# Designing a minibinder against a Bacteroidales HTH asnC-type domain-containing protein

Target sequence: MENITIFADIIRVNISFVILGTSPKEYYSMEILDKTDLQILRVLQNNSRLTTKELAAKVNLSPTPVFERVKRLEANGYIKKYVAVLDPAKLNRGFVVFCSVKLRRLNRDIAAEFTRIVREIPEVTECYNISGDYDYLLKIHAPDMKYYQEFIINVLGTIESMGSLMSTFVMDEVKHEYGIPL

Starting binder: MPRRDFSFEVFMIIPEEAAEEIVRGFEEALRDYEERVAREDPDVEFTSDIRVEDLGGGFVKLIVKFRLRRRPRD

All structures and changes in binding described here come from computation, not measurement.

## Round 1: R4A, F8L, F11I, I22E

This set is predicted to weaken binding. In the template (the best binder so far), F8 on strand 1 sits against target I152, L156, G157, M162 and L165. Binder F11 packs on M166 and I22 on M145, while R4 only grazes E160. (Residues numbered above 100 are always the target's.)

The mutant has no reliable pose. Shrinking F8 or putting a charge beside M145 could cost hydrophobic contact, but neither is tested alone.

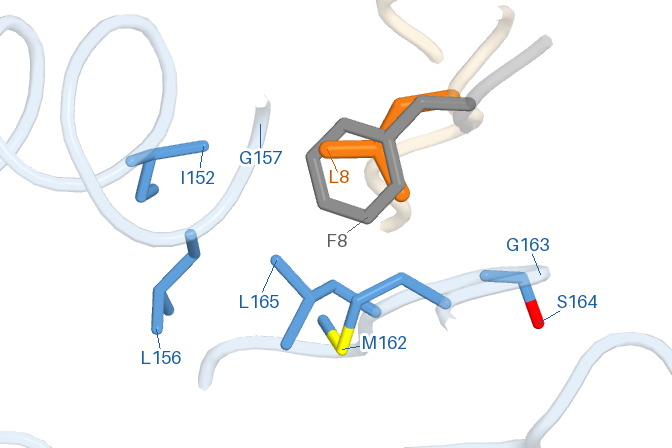
F8L with target I152, L156, M162 and L165, showing the old side chain in gray, the new one in orange and target residues in blue. Each close-up shows one of several predicted models, with close polar atoms joined by dashes; the text follows the consensus of the predictions, so the two can differ.

## Round 2: R3K, F6S, G25R, E28I

Predicted binding weakens with these mutations. F6S removes a ring lying on G157, I159 and E160, and E28I removes helix 1's salt bridge to K146. R3 and G25 had only marginal contacts. With no dependable pose for the mutant, the cause stays open.

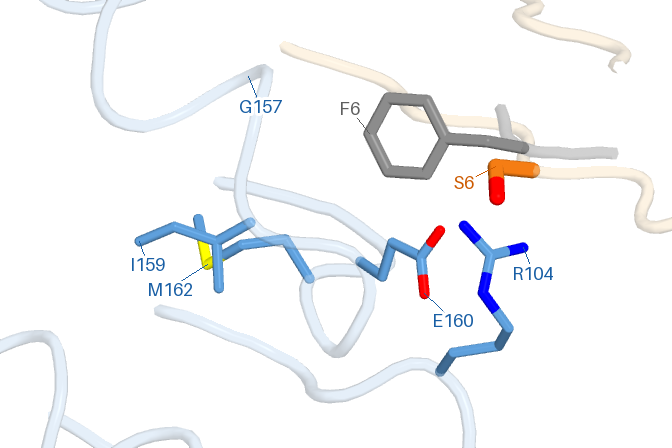
F6S, overlaid on the template's pose, near target G157, I159 and E160.

## Round 3: R3P

R3P leaves predicted binding about the same. The loop arginine only brushes E160 and proline makes no lasting contact, so this side chain seems dispensable. The template keeps R3.

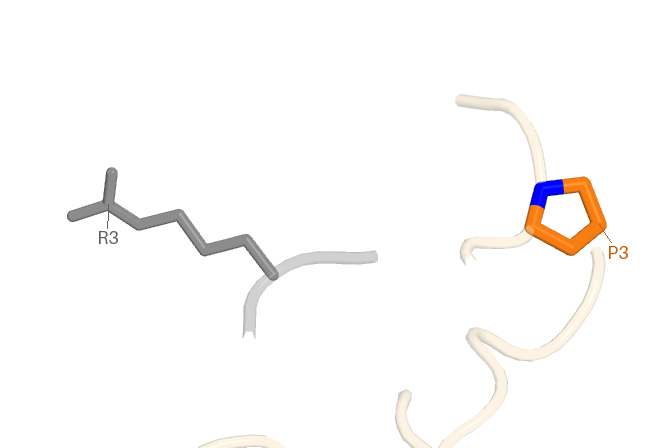
R3P, with the old binder overlaid on the new pose and no target residue close enough to draw.

## Round 4: I13F

There is no real change in predicted binding. On strand 1, I13 skims S167 and F169, whereas phenylalanine packs on M166 and neighboring I14 picks up F169. The added contact brings no evident benefit, and I13 stays.

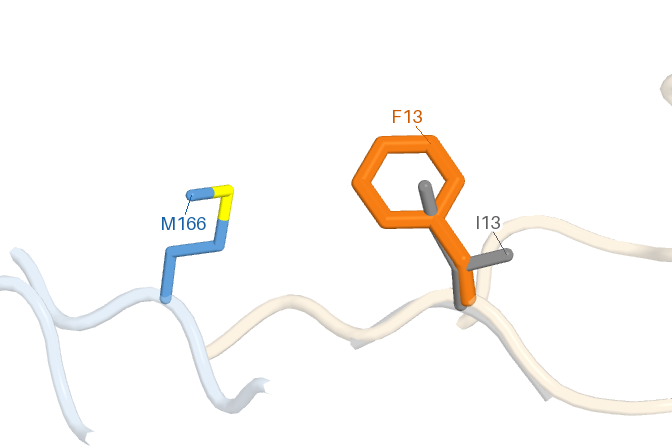
I13F beside target M166.

## Round 5: F6V, F11M, F26Q, A29R

Together, these are predicted to weaken binding, and the complex cannot be modelled with confidence. F6 and F11 lose their rings, and A29 grows long and charged near E150 and I153. F26Q puts a polar amide where a helix 1 ring covered Q149, I152 and I153, a plausible but unisolated cause.

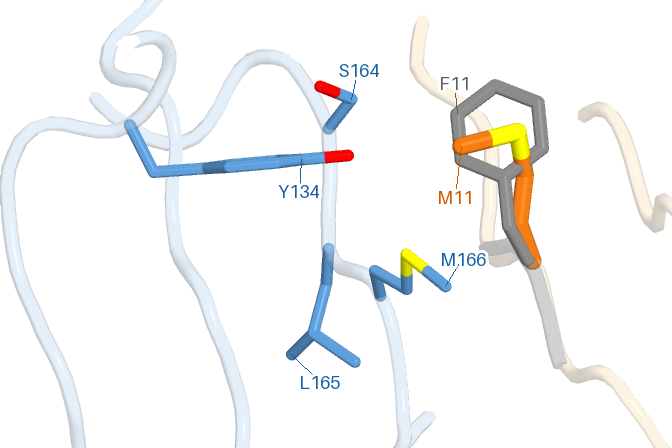
F11M, overlaid on the template's pose, near target Y134, L165 and M166.

## Round 6: F6M, F8E, E9D, F26Q

This combination is also expected to weaken binding, and gives no trustworthy pose. Besides changing F6 and F26, it shortens E9, whose backbone pairs with target G163 and L165. F8E places a carboxylate in a hydrophobic site, which is usually costly, though any of the mutations could contribute.

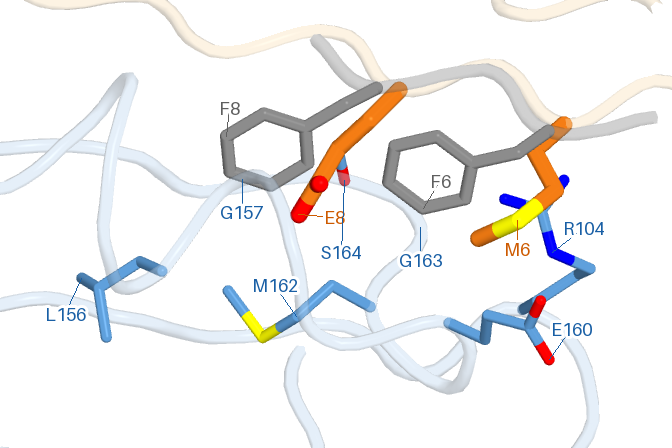
F8E and F6M, overlaid on the template's pose, near target L156, G157, E160 and M162.

## Round 7: M12V

M12V alone is predicted to weaken binding. Methionine reaches from strand 1 to M145, S167 and F169. The mutant's placement is uncertain, but a short, branched side chain may not span that gap.

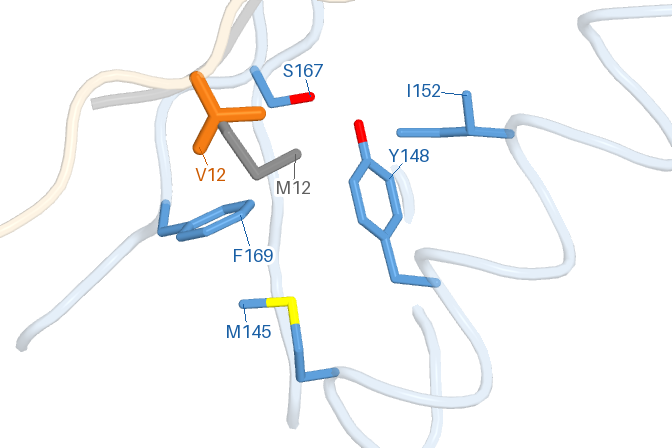
M12V with target M145, S167 and F169.

## Round 8: F6H, F11R, F26W, D32R

These mutations are predicted to strengthen binding greatly, and all enter the template. H6 keeps a ring against E160 and adds a hydrogen bond to the backbone of G157. R11 loses the packing on M166 but preserves the backbone pairing with L165 and S167. W26 covers Q149, I152 and I153 with a larger ring.

On helix 1, D32 had no stable contact, while R32 forms a salt bridge with E150, albeit near the like charge of K146. Elsewhere, V10 gains L165, and M12 loses M145 and S167. The credit belongs to the set as a whole.

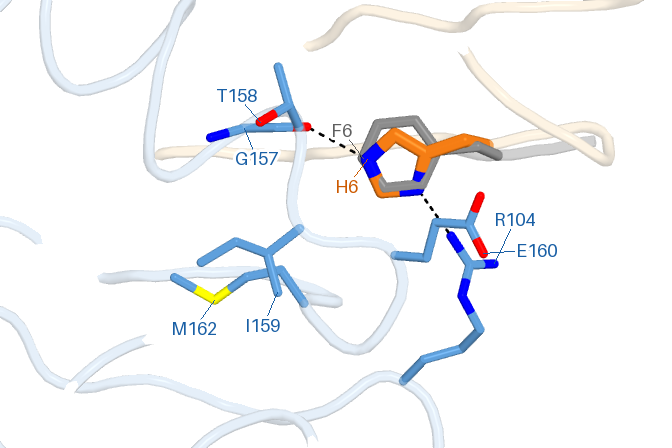
F6H with target G157, I159, E160 and M162.

## Round 9: M12E

Predicted binding strengthens with M12E, which is carried forward. Methionine was by now touching only F169. Glutamate keeps that contact, packs on S167 and hydrogen-bonds to it. Unlike valine, it offers both reach and a polar tip, which probably suits the serine. R32 also moves clear of K146, though V10 loses I152.

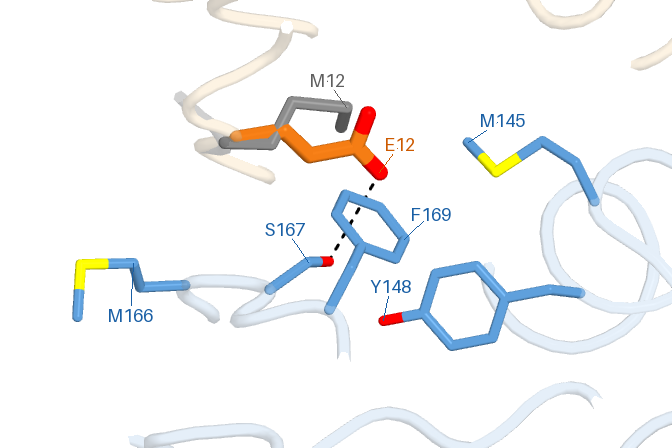
M12E with target M145, S167 and F169.

## Round 10: Y33W

Y33W is predicted to weaken binding. Like tyrosine, tryptophan at this helix 1 position packs on I153, and it adds a hydrogen bond to N154. However, A29 loses contact with Q149 and E150, suggesting that the bulkier ring disturbs how the helix sits.

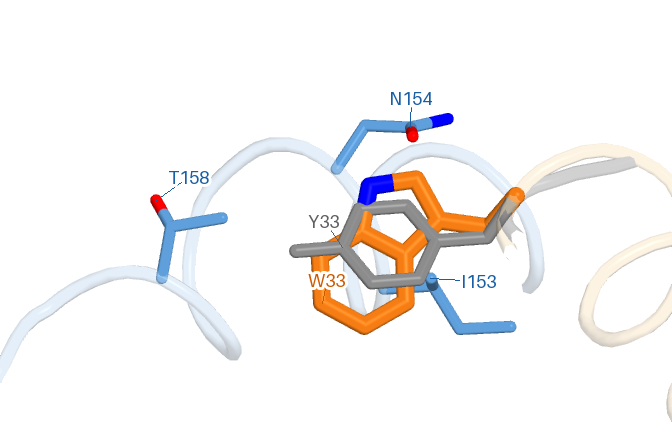
Y33W with target I153, N154 and T158.

## Round 11: Y33F

Dropping the hydroxyl is predicted to strengthen binding, so F33 joins the template. It retains I153 and adds T158. V10 regains I152 and W26 reaches M145, although F8 loses G163 and S164, and R32 again nears K146. Taken with Y33W, this suggests that the site prefers a compact, nonpolar ring.

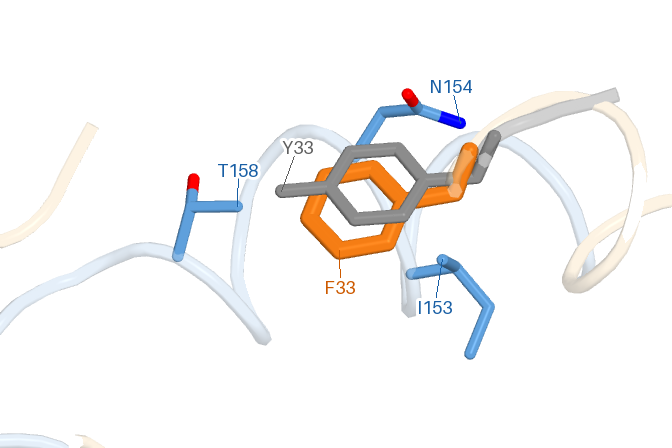
Y33F with target I153, N154 and T158.

## Round 12: S7A, E12T, E28Y, R32W

The model predicts weaker binding for this group. T12 still packs on S167 and F169 but lacks the hydrogen bond, and W32 gives up the E150 salt bridge without a steady replacement. Y28 gains packing on K146, while position 7 remains peripheral. The lost polar contacts may outweigh the new packing.

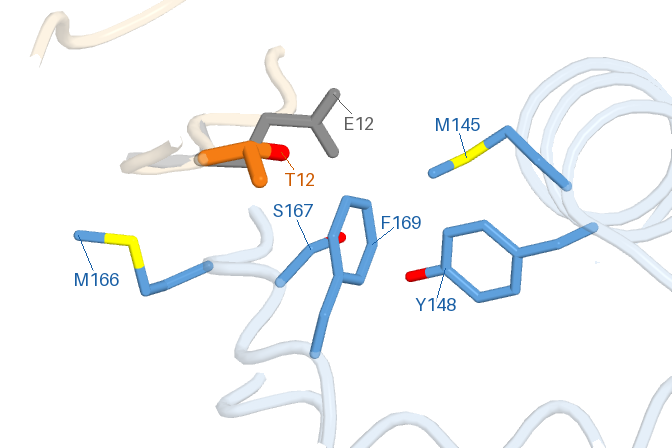
E12T with target M145, S167 and F169.

## Round 13: L30I

Even this conservative mutation is predicted to weaken binding. Leucine on helix 1 packs against I153, which isoleucine hardly reaches. F8 also loses I152 and L165, and V10 loses I152. Branching nearer the backbone probably upsets the fit of the hydrophobic cluster, despite new contacts with M166 and N154.

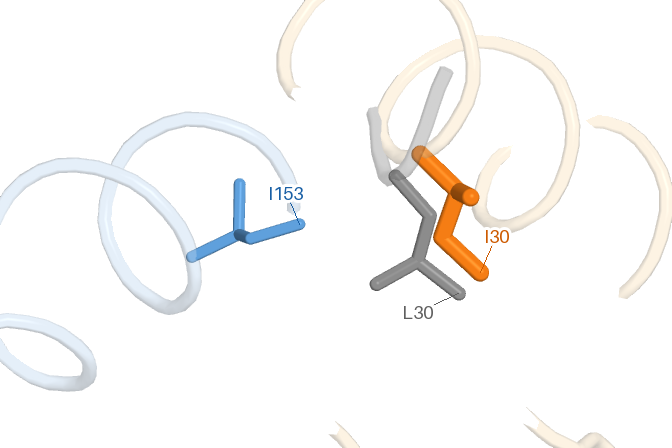
L30I beside target I153.

## Round 14: H6L, S7G, E28M, L30D

A large weakening of binding is predicted. L6 keeps E160 but loses M162 and the hydrogen bond to G157. D30 sets a charge beside hydrophobic I153 and scarcely contacts it. Positions 7 and 28 contribute little before or after. V10 also comes off I152 and L165, and R11 loses a hydrogen bond to Y134. H6L and L30D are the likeliest causes.

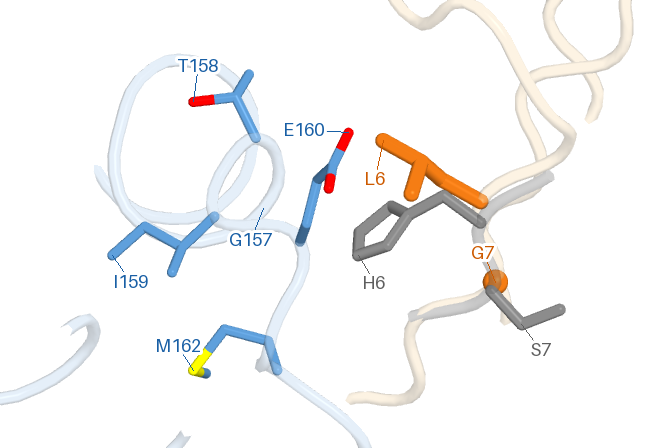
H6L and S7G near target G157, E160 and M162.

## Round 15: I22V

Predicted binding is essentially unchanged, and the template keeps I22. Both residues make a backbone hydrogen bond to Q149 from helix 1, which may explain why trimming a carbon matters little.

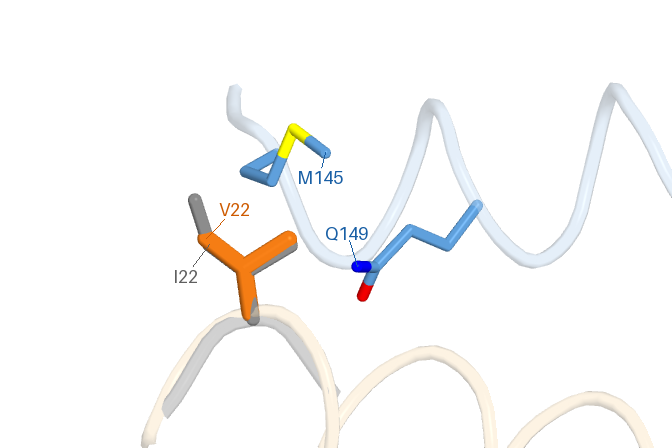
I22V with target M145 and Q149.

## Round 16: P2T, H6V, V10W, R36S

This set is expected to weaken binding sharply. Loop residue P2 packed on T158, H6 hydrogen-bonded to G157, and R36 on helix 1 did so to N154. None of their replacements holds a contact.

W10 adds I153 to valine's I152 and L165, but hydrogen bonds vanish between E9 and G163, R11 and Y134, and E12 and S167. The large ring may be prying strand 1 away, though it is not tested alone.

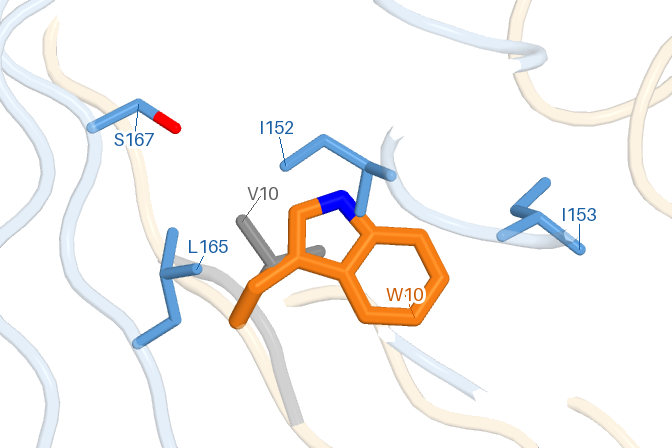
V10W with target I152, I153, L165 and S167.

## Round 17: F8L, E28L, F33E, F66L

These mutations are predicted to weaken binding substantially. L8 keeps M162 and L165 and adds S164, but no longer reaches I152 or G157. E33 loses T158 and brings a charge against I153. On strand 3, F66 packed on I153 and G157, whereas leucine only grazes I153. Position 28 loses its faint contact with E150. Removing these rings together probably hollows out the interface core.

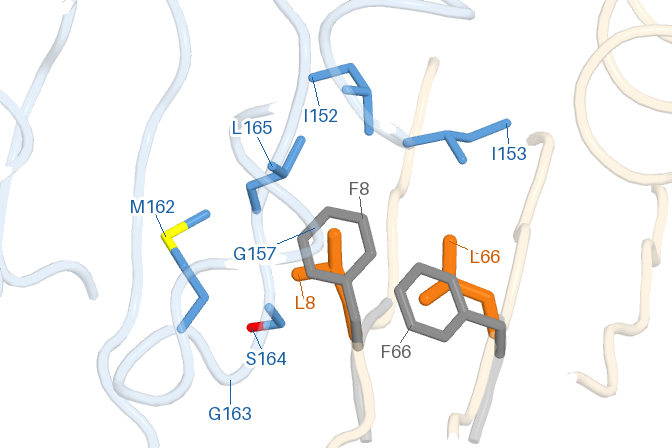
F8L and F66L with target I152, I153, G157, M162 and L165.

## The final design

The best design is the template from round 11, carrying F6H, F11R, M12E, F26W, D32R and Y33F. It is predicted to bind far more strongly than the starting binder, with a confidently modelled interface.

Final sequence: MPRRDHSFEVREIIPEEAAEEIVRGWEEALRRFEERVAREDPDVEFTSDIRVEDLGGGFVKLIVKFRLRRRPRD

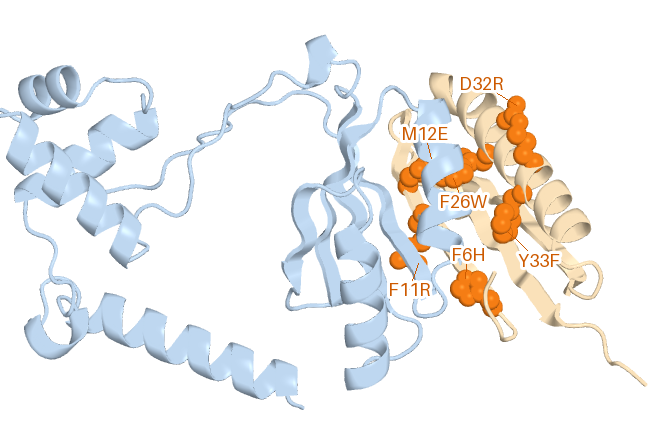
The final complex, with the target in pale blue, the binder in pale orange and side chains that differ from the start as orange spheres.

## What this target wants from a binder

The predictions favor a binder strand that pairs with the target's backbone at G163, L165 and S167, through positions 9 and 11. Beside it, they favor hydrophobic cover for I152, I153, G157 and L165: aromatic rings at binder positions 8, 26 and 66, a small residue at 10, and leucine at 30. At 33, phenylalanine is preferred over tyrosine and tryptophan.

Around that core, the favored design uses polar partners: E12 for target S167, H6 for the G157 backbone, R11 for Y134, R32 for E150 and R36 for N154. Single mutations directly support the choices at 12, 30 and 33, while the others rest on modelled contacts and grouped changes. Positions 3, 13 and 22 tolerate the single substitutions tried.

The predictions argue against short, branched residues at 12 and isoleucine at 30. Less directly, they discourage charges in the hydrophobic core, shrinking its rings and adding bulk at 10.